The target is a bacterial STAS/SEC14 domain-containing protein.

Target sequence: MDVEIDLESAIALVDVGEASSTTEIINAIEALLAHPDYVDGMDSIFDYSRCDFSKLSAENLKSVAHFLVPHLPRLAKRINLVVGRDLEYGLARMYGVYAEDIAPRERHIFRDIGSAREWFLSNKQA

Starting minibinder sequence: MLDLRKLVRAFNDGVDILRQRVREDGMDPEEGERAYRFLLRVFREFVPDDEQEELEELLRENQ

Every structure and every effect on binding described here is a computational prediction, not a measurement.

The first round mutates the binder from R to I at position 41 and from F to Q at position 46, and the pair is predicted to impair binding severely. In the starting design, R41 hydrogen-bonds to the backbone of target L56, while F46 sits among target A58, L61, K62, M94 and Y98. The mutant cannot be placed reliably on the target. Polar glutamine plausibly suits that largely hydrophobic pocket poorly, but neither mutation is tested alone. The starting design remains the incumbent.

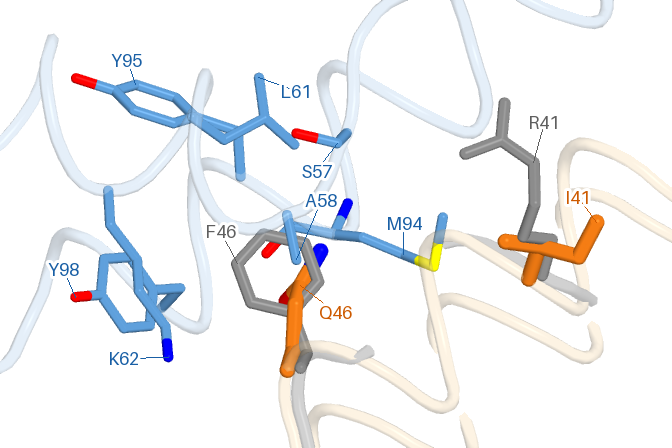
Binder mutations R to I at position 41 and F to Q at position 46, with old side chains gray, new ones orange, and target residues including A58, M94 and Y98 blue. Here and below, any dashes link polar atoms that lie close in one sampled model; a bond that most other predictions lack is treated as absent in the text.

Round two changes F to L at position 38, in the binder's second helix, and the ranking is essentially unchanged. Leucine keeps the ring's contacts with target S54 and L87 but loses target L91, which binder L39 picks up. The aromatic ring seems dispensable, though the incumbent stays.

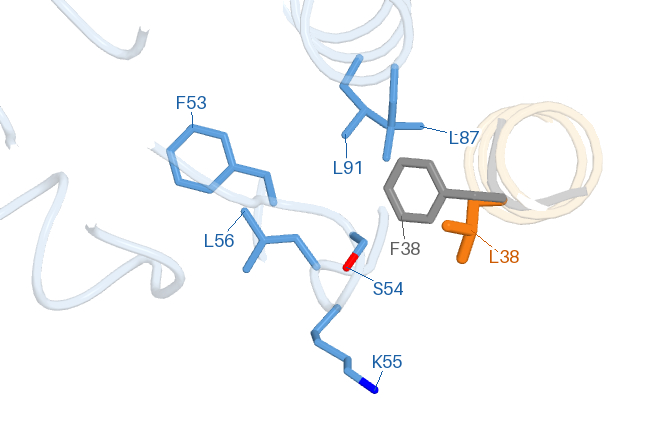
F to L at binder position 38, beside target S54, L87 and L91.

In round three, L to V at position 7, in the first helix, ranks far lower and is discarded. Either residue touches target M94, but with valine, binder A10 and F11 lose their own contacts with it, and contact with target L87 passes from binder A35 to L39. The shorter, beta-branched side chain, less at home in a helix, may unsettle the packing around M94.

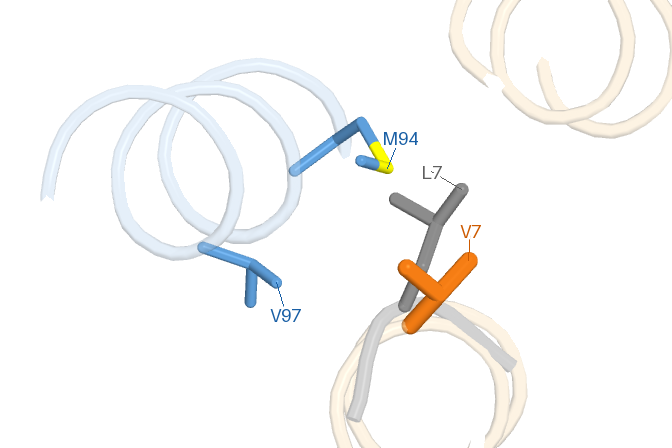
L to V at binder position 7, with target M94 and V97.

Round four pairs F to A at position 38 with E to K at position 45, and predicted binding holds steady. Alanine retains only the contact with target L87. Position 45 trades a hydrogen bond to the backbone of target A58 for one from its own backbone to target K62, and binder K6 gains a salt bridge with target E100. Gains may offset losses here, and neither mutation is kept.

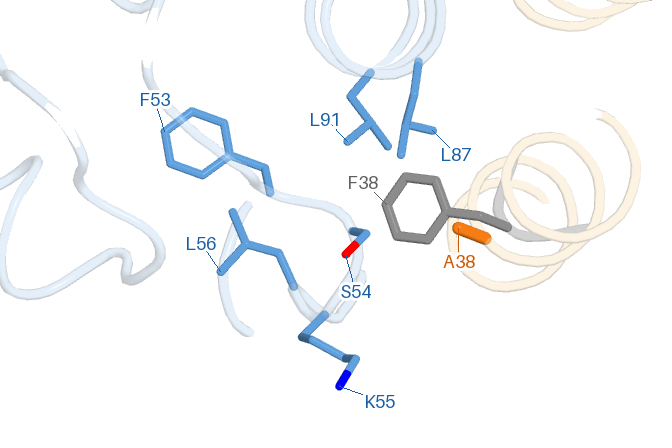
F to A at binder position 38, near target S54, L87 and L91.

Round five introduces A to V at position 10 and F to L at position 46, and the design is predicted to bind more tightly. Valine keeps alanine's contacts with target R93 and M94 and also reaches V97. Leucine gives up target L61 but still lies against A58, K62, M94 and Y98, while the backbone of binder E45 gains a hydrogen bond to target K62. Both mutations preserve hydrophobic character and may refine the fit, although this round cannot divide the credit. The double mutant becomes the incumbent.

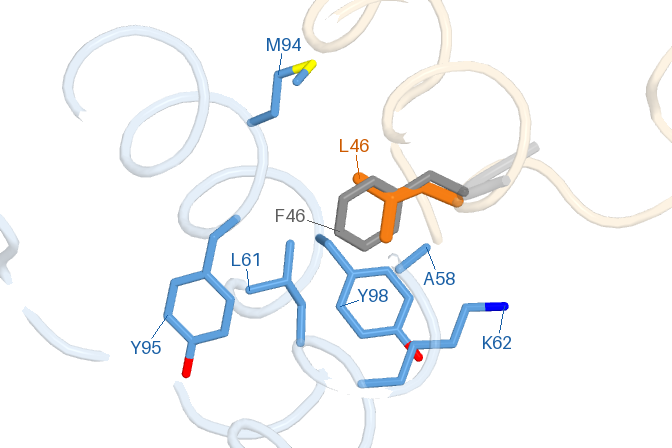
F to L at binder position 46, among target A58, L61, K62, M94 and Y98.

In round six, I to V at position 17 ranks level with the new incumbent and is not adopted. Isoleucine touches target D86 and Y89, whereas the shorter valine reaches only D86, so the Y89 contact appears to contribute little.

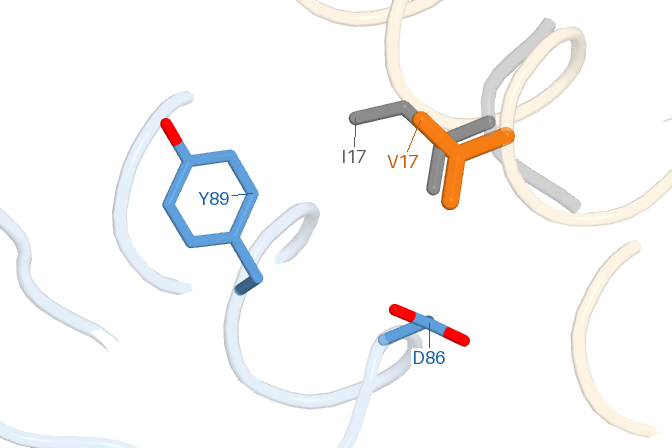
I to V at binder position 17, with target D86 and Y89.

Round seven combines L to S at position 39 with V to N at position 42, and the result is predicted to bind much more weakly. Binder L39 covers target G90, L91 and M94, but serine only grazes M94. Binder V42 meets target A58, L91 and M94; asparagine keeps L91 and hydrogen-bonds to the A58 backbone, but loses M94. A hydrogen bond probably cannot repay the loss of so much nonpolar packing. The pair is dropped, with each mutation's share of the damage unknown.

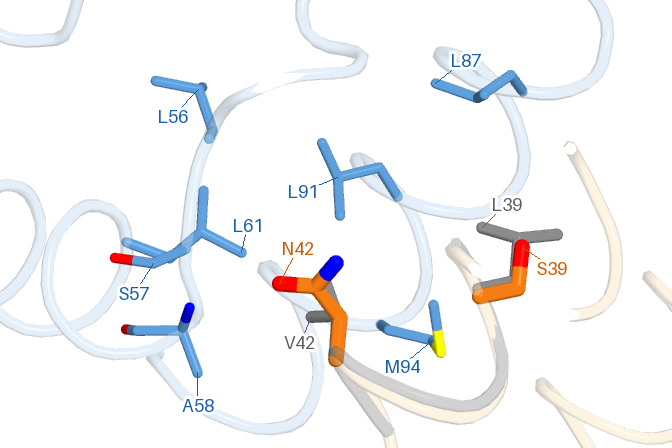
L to S at binder position 39 and V to N at position 42, facing target A58, L91 and M94.

Round eight, M to S at position 1, leaves the ranking about where it is. Both residues hydrogen-bond to target D101 through their backbone, which probably explains why the side chain matters little. The incumbent keeps its methionine.

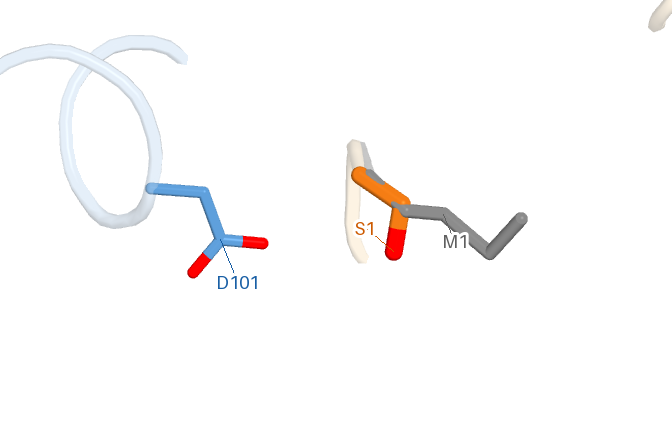
M to S at binder position 1, next to target D101.

Round nine tries F to A at position 38 by itself, with no appreciable effect on predicted binding. The incumbent's ring touches target F53, S54, L87 and L91, and alanine holds on to just S54 and L87. Binder R41 gains a hydrogen bond to the backbone of target S54, which may compensate. A side chain can evidently touch a broad surface without being essential. The incumbent is unchanged.

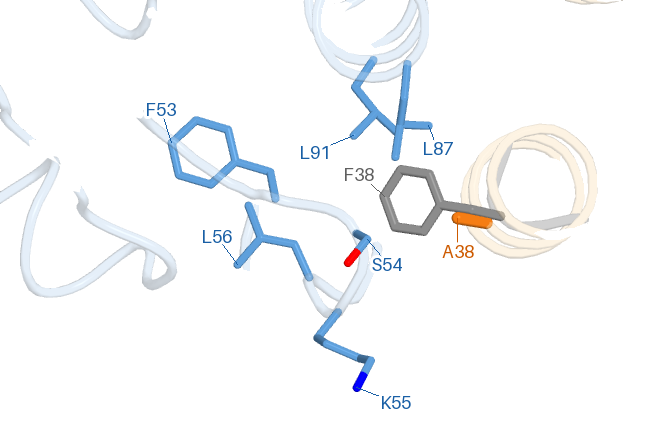
F to A at binder position 38, with target F53, S54, L87 and L91.

In round ten, V to A at position 10 comes with L to I at position 58, and the design ranks about the same. Alanine loses target V97, while binder D13 regains its packing against target R93. Binder position 58, in the third helix, makes no lasting target contact with either side chain. This hints that L46 matters more than V10 in the fifth round's gain, though the accompanying mutation clouds the comparison. The incumbent retains V10 and L58.

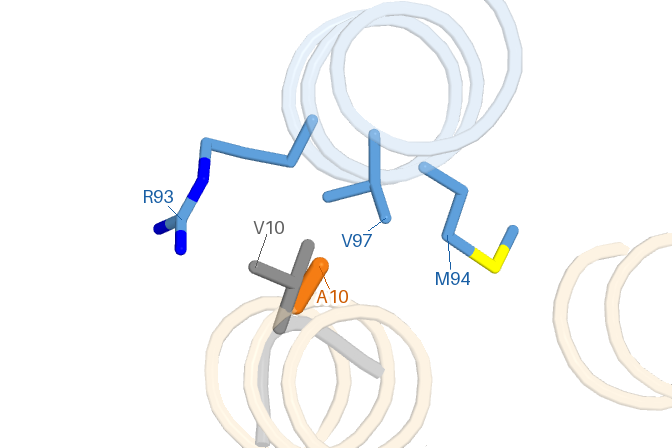
V to A at binder position 10, alongside target R93, M94 and V97.

Round eleven changes A to I at position 35 and is predicted to be neutral for binding. Both side chains rest on target L87, and the extra bulk finds no new partner. There seems to be room here but no reward for filling it, and alanine stays.

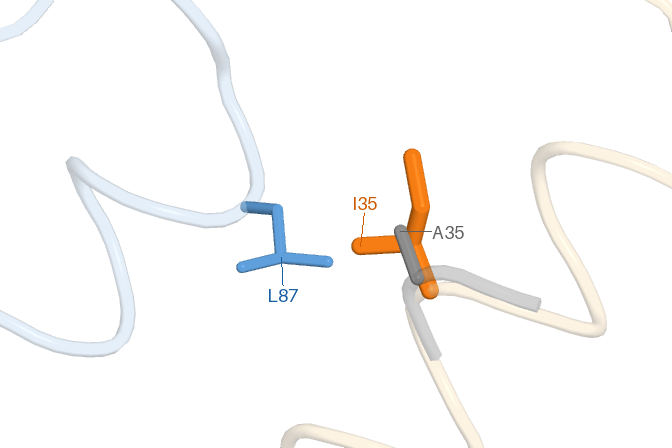
A to I at binder position 35, against target L87.

Round twelve makes two mutations, R to F at position 9 and L to I at position 46, and the ranking hardly moves. Binder R9 has no persistent target contact, and phenylalanine merely brushes target R93. Isoleucine keeps target A58 and Y98 but loses K62 and M94. Position 46 thus appears to accept several hydrophobic shapes. Neither mutation is carried forward.

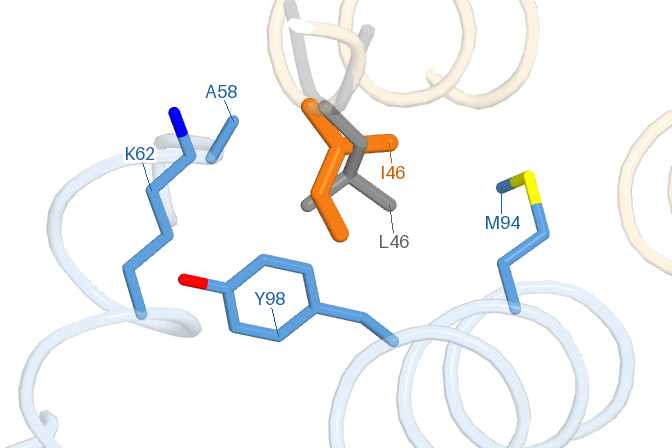
L to I at binder position 46, among target A58, K62, M94 and Y98.

In round thirteen, F to M at position 38 ranks alongside the incumbent without replacing it. Flexible methionine keeps target S54, L87 and L91 and exchanges F53 for L56. With leucine, alanine and methionine all tolerated, this position looks permissive.

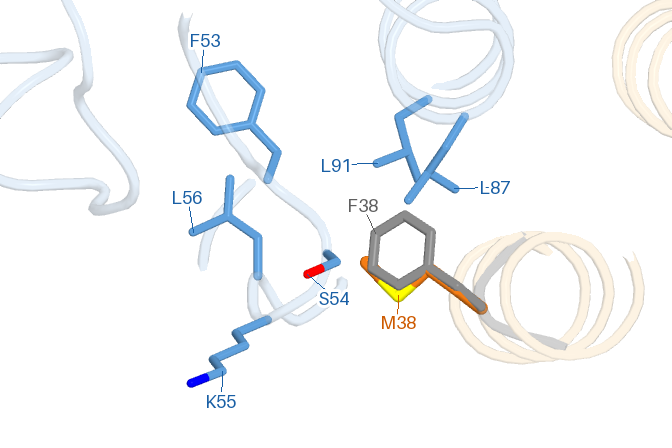
F to M at binder position 38, near target F53, S54, L56, L87 and L91.

Round fourteen reverses a charge, R to E at position 41, and predicted binding stays much the same. Arginine's hydrogen bond to the backbone of target L56 disappears, and glutamate finds no stable partner on the target. That bond seems expendable, which points toward Q46 as the likelier problem in the first round, although isoleucine at 41 is not tested alone. The incumbent keeps R41.

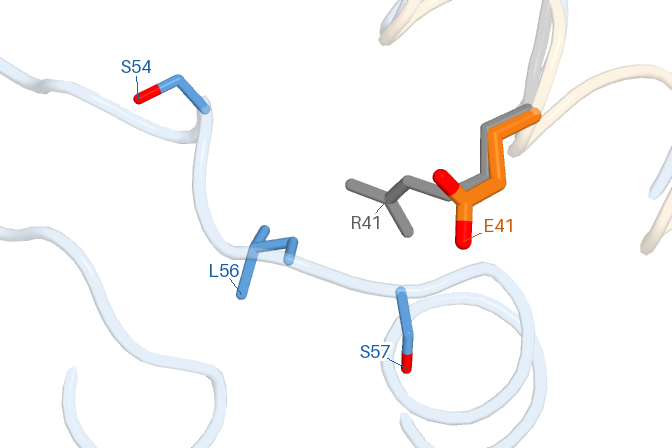
R to E at binder position 41, with target S54, L56 and S57.

In round fifteen, K to E at position 6 makes no real difference to the ranking and is not retained. Both residues lie against target V97, presumably through the hydrocarbon part of the side chain, which either can supply whatever the charge at its tip.

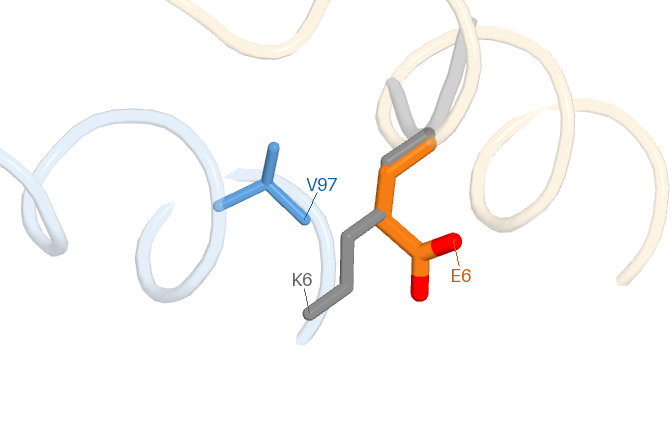
K to E at binder position 6, beside target V97.

Round sixteen changes E to R at position 45, and the design is predicted to bind about as tightly as before. The hydrogen bond to the backbone of target A58 is lost, while the one from the binder's backbone to target K62 survives. The A58 bond therefore appears to add little, and the incumbent stands.

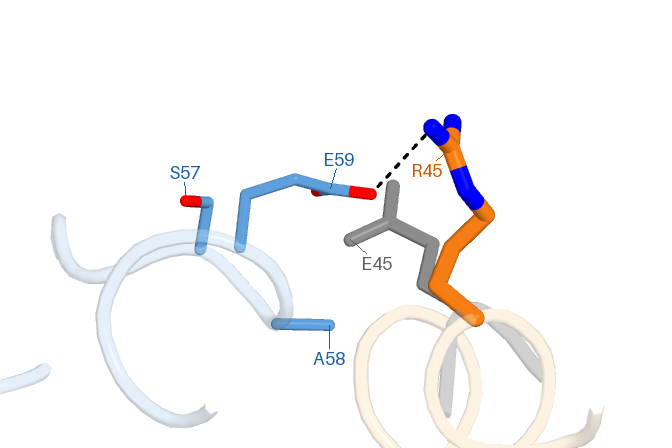
E to R at binder position 45, near target S57, A58 and E59.

In round seventeen, F to A at position 43 is predicted to improve binding, and this design becomes the incumbent. Phenylalanine rests against target M94, whereas alanine scarcely reaches it, and binder V42 also loses target A58. These contacts do not explain the gain. One possibility is that removing the ring relieves crowding among the binder side chains around M94.

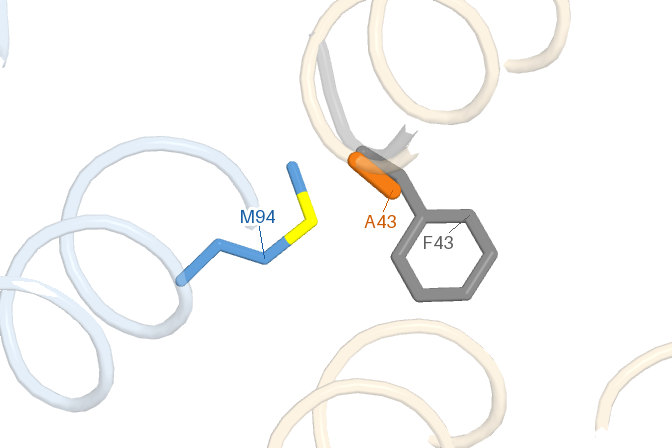
F to A at binder position 43, with target M94.

Round eighteen joins M to K at position 27 with V to Y at position 42, and the design ranks far lower. Binder M27, in a loop, only skims target D86, and lysine makes no sustained contact. Tyrosine keeps valine's contacts with target L91 and M94 and adds A58 and L61, while binder A35 loses target L87. Added contacts need not mean a better fit: the large ring may push the second helix out of position, though a cost from K27 cannot be excluded. Both mutations are discarded.

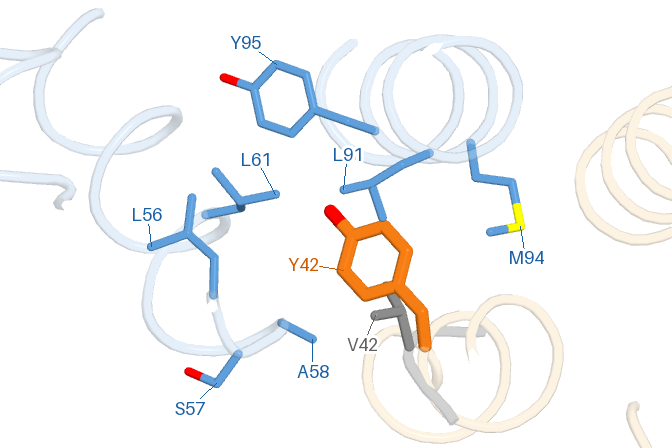
V to Y at binder position 42, facing target A58, L61, L91 and M94.

The best design overall is the incumbent from round seventeen, carrying A to V at position 10, F to A at position 43 and F to L at position 46. It ranks higher than the starting design, and its interface is predicted with confidence.

Final sequence: MLDLRKLVRVFNDGVDILRQRVREDGMDPEEGERAYRFLLRVARELVPDDEQEELEELLRENQ

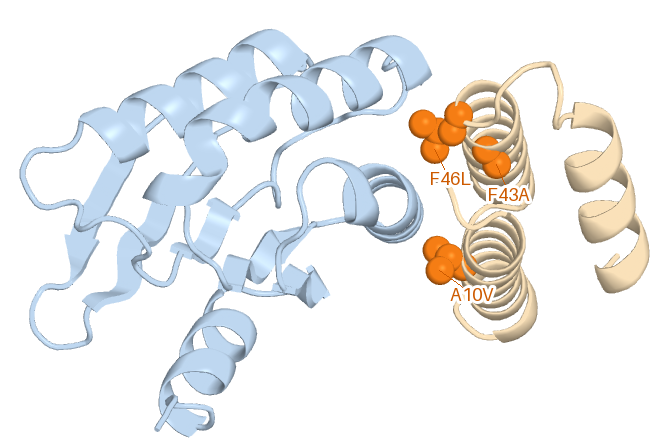
The final complex, with the target pale blue, the binder pale orange, and the mutated binder side chains V10, A43 and L46 as orange spheres.

Against this target, the predictions favor a binder whose first two helices lay moderately sized hydrophobic side chains over target M94 and its neighbors L91, V97 and Y98. Binder positions 7, 39, 42 and 46 appear to carry the interface. The clearest preference is for leucine over valine at 7. Paired mutations support leucine at 39, valine at 42 and a hydrophobic residue such as leucine at 46. Nearby, alanine is favored over phenylalanine at 43, and either valine or alanine serves at 10.

Around that core, the predictions tolerate the substitutions tried at binder positions 1, 17, 35 and 38, as well as charge reversals at 6, 41 and 45. Salt bridges from binder D13 to target R93 and from binder R21 to target D86 appear in both the starting and final models, but their value is untested. The predictions favor keeping the central face nonpolar and closely fitted, which means avoiding a shortened, beta-branched residue at 7 and, on the less certain evidence of paired mutations, polar residues at 39, 42 and 46 or a bulky aromatic ring at 42.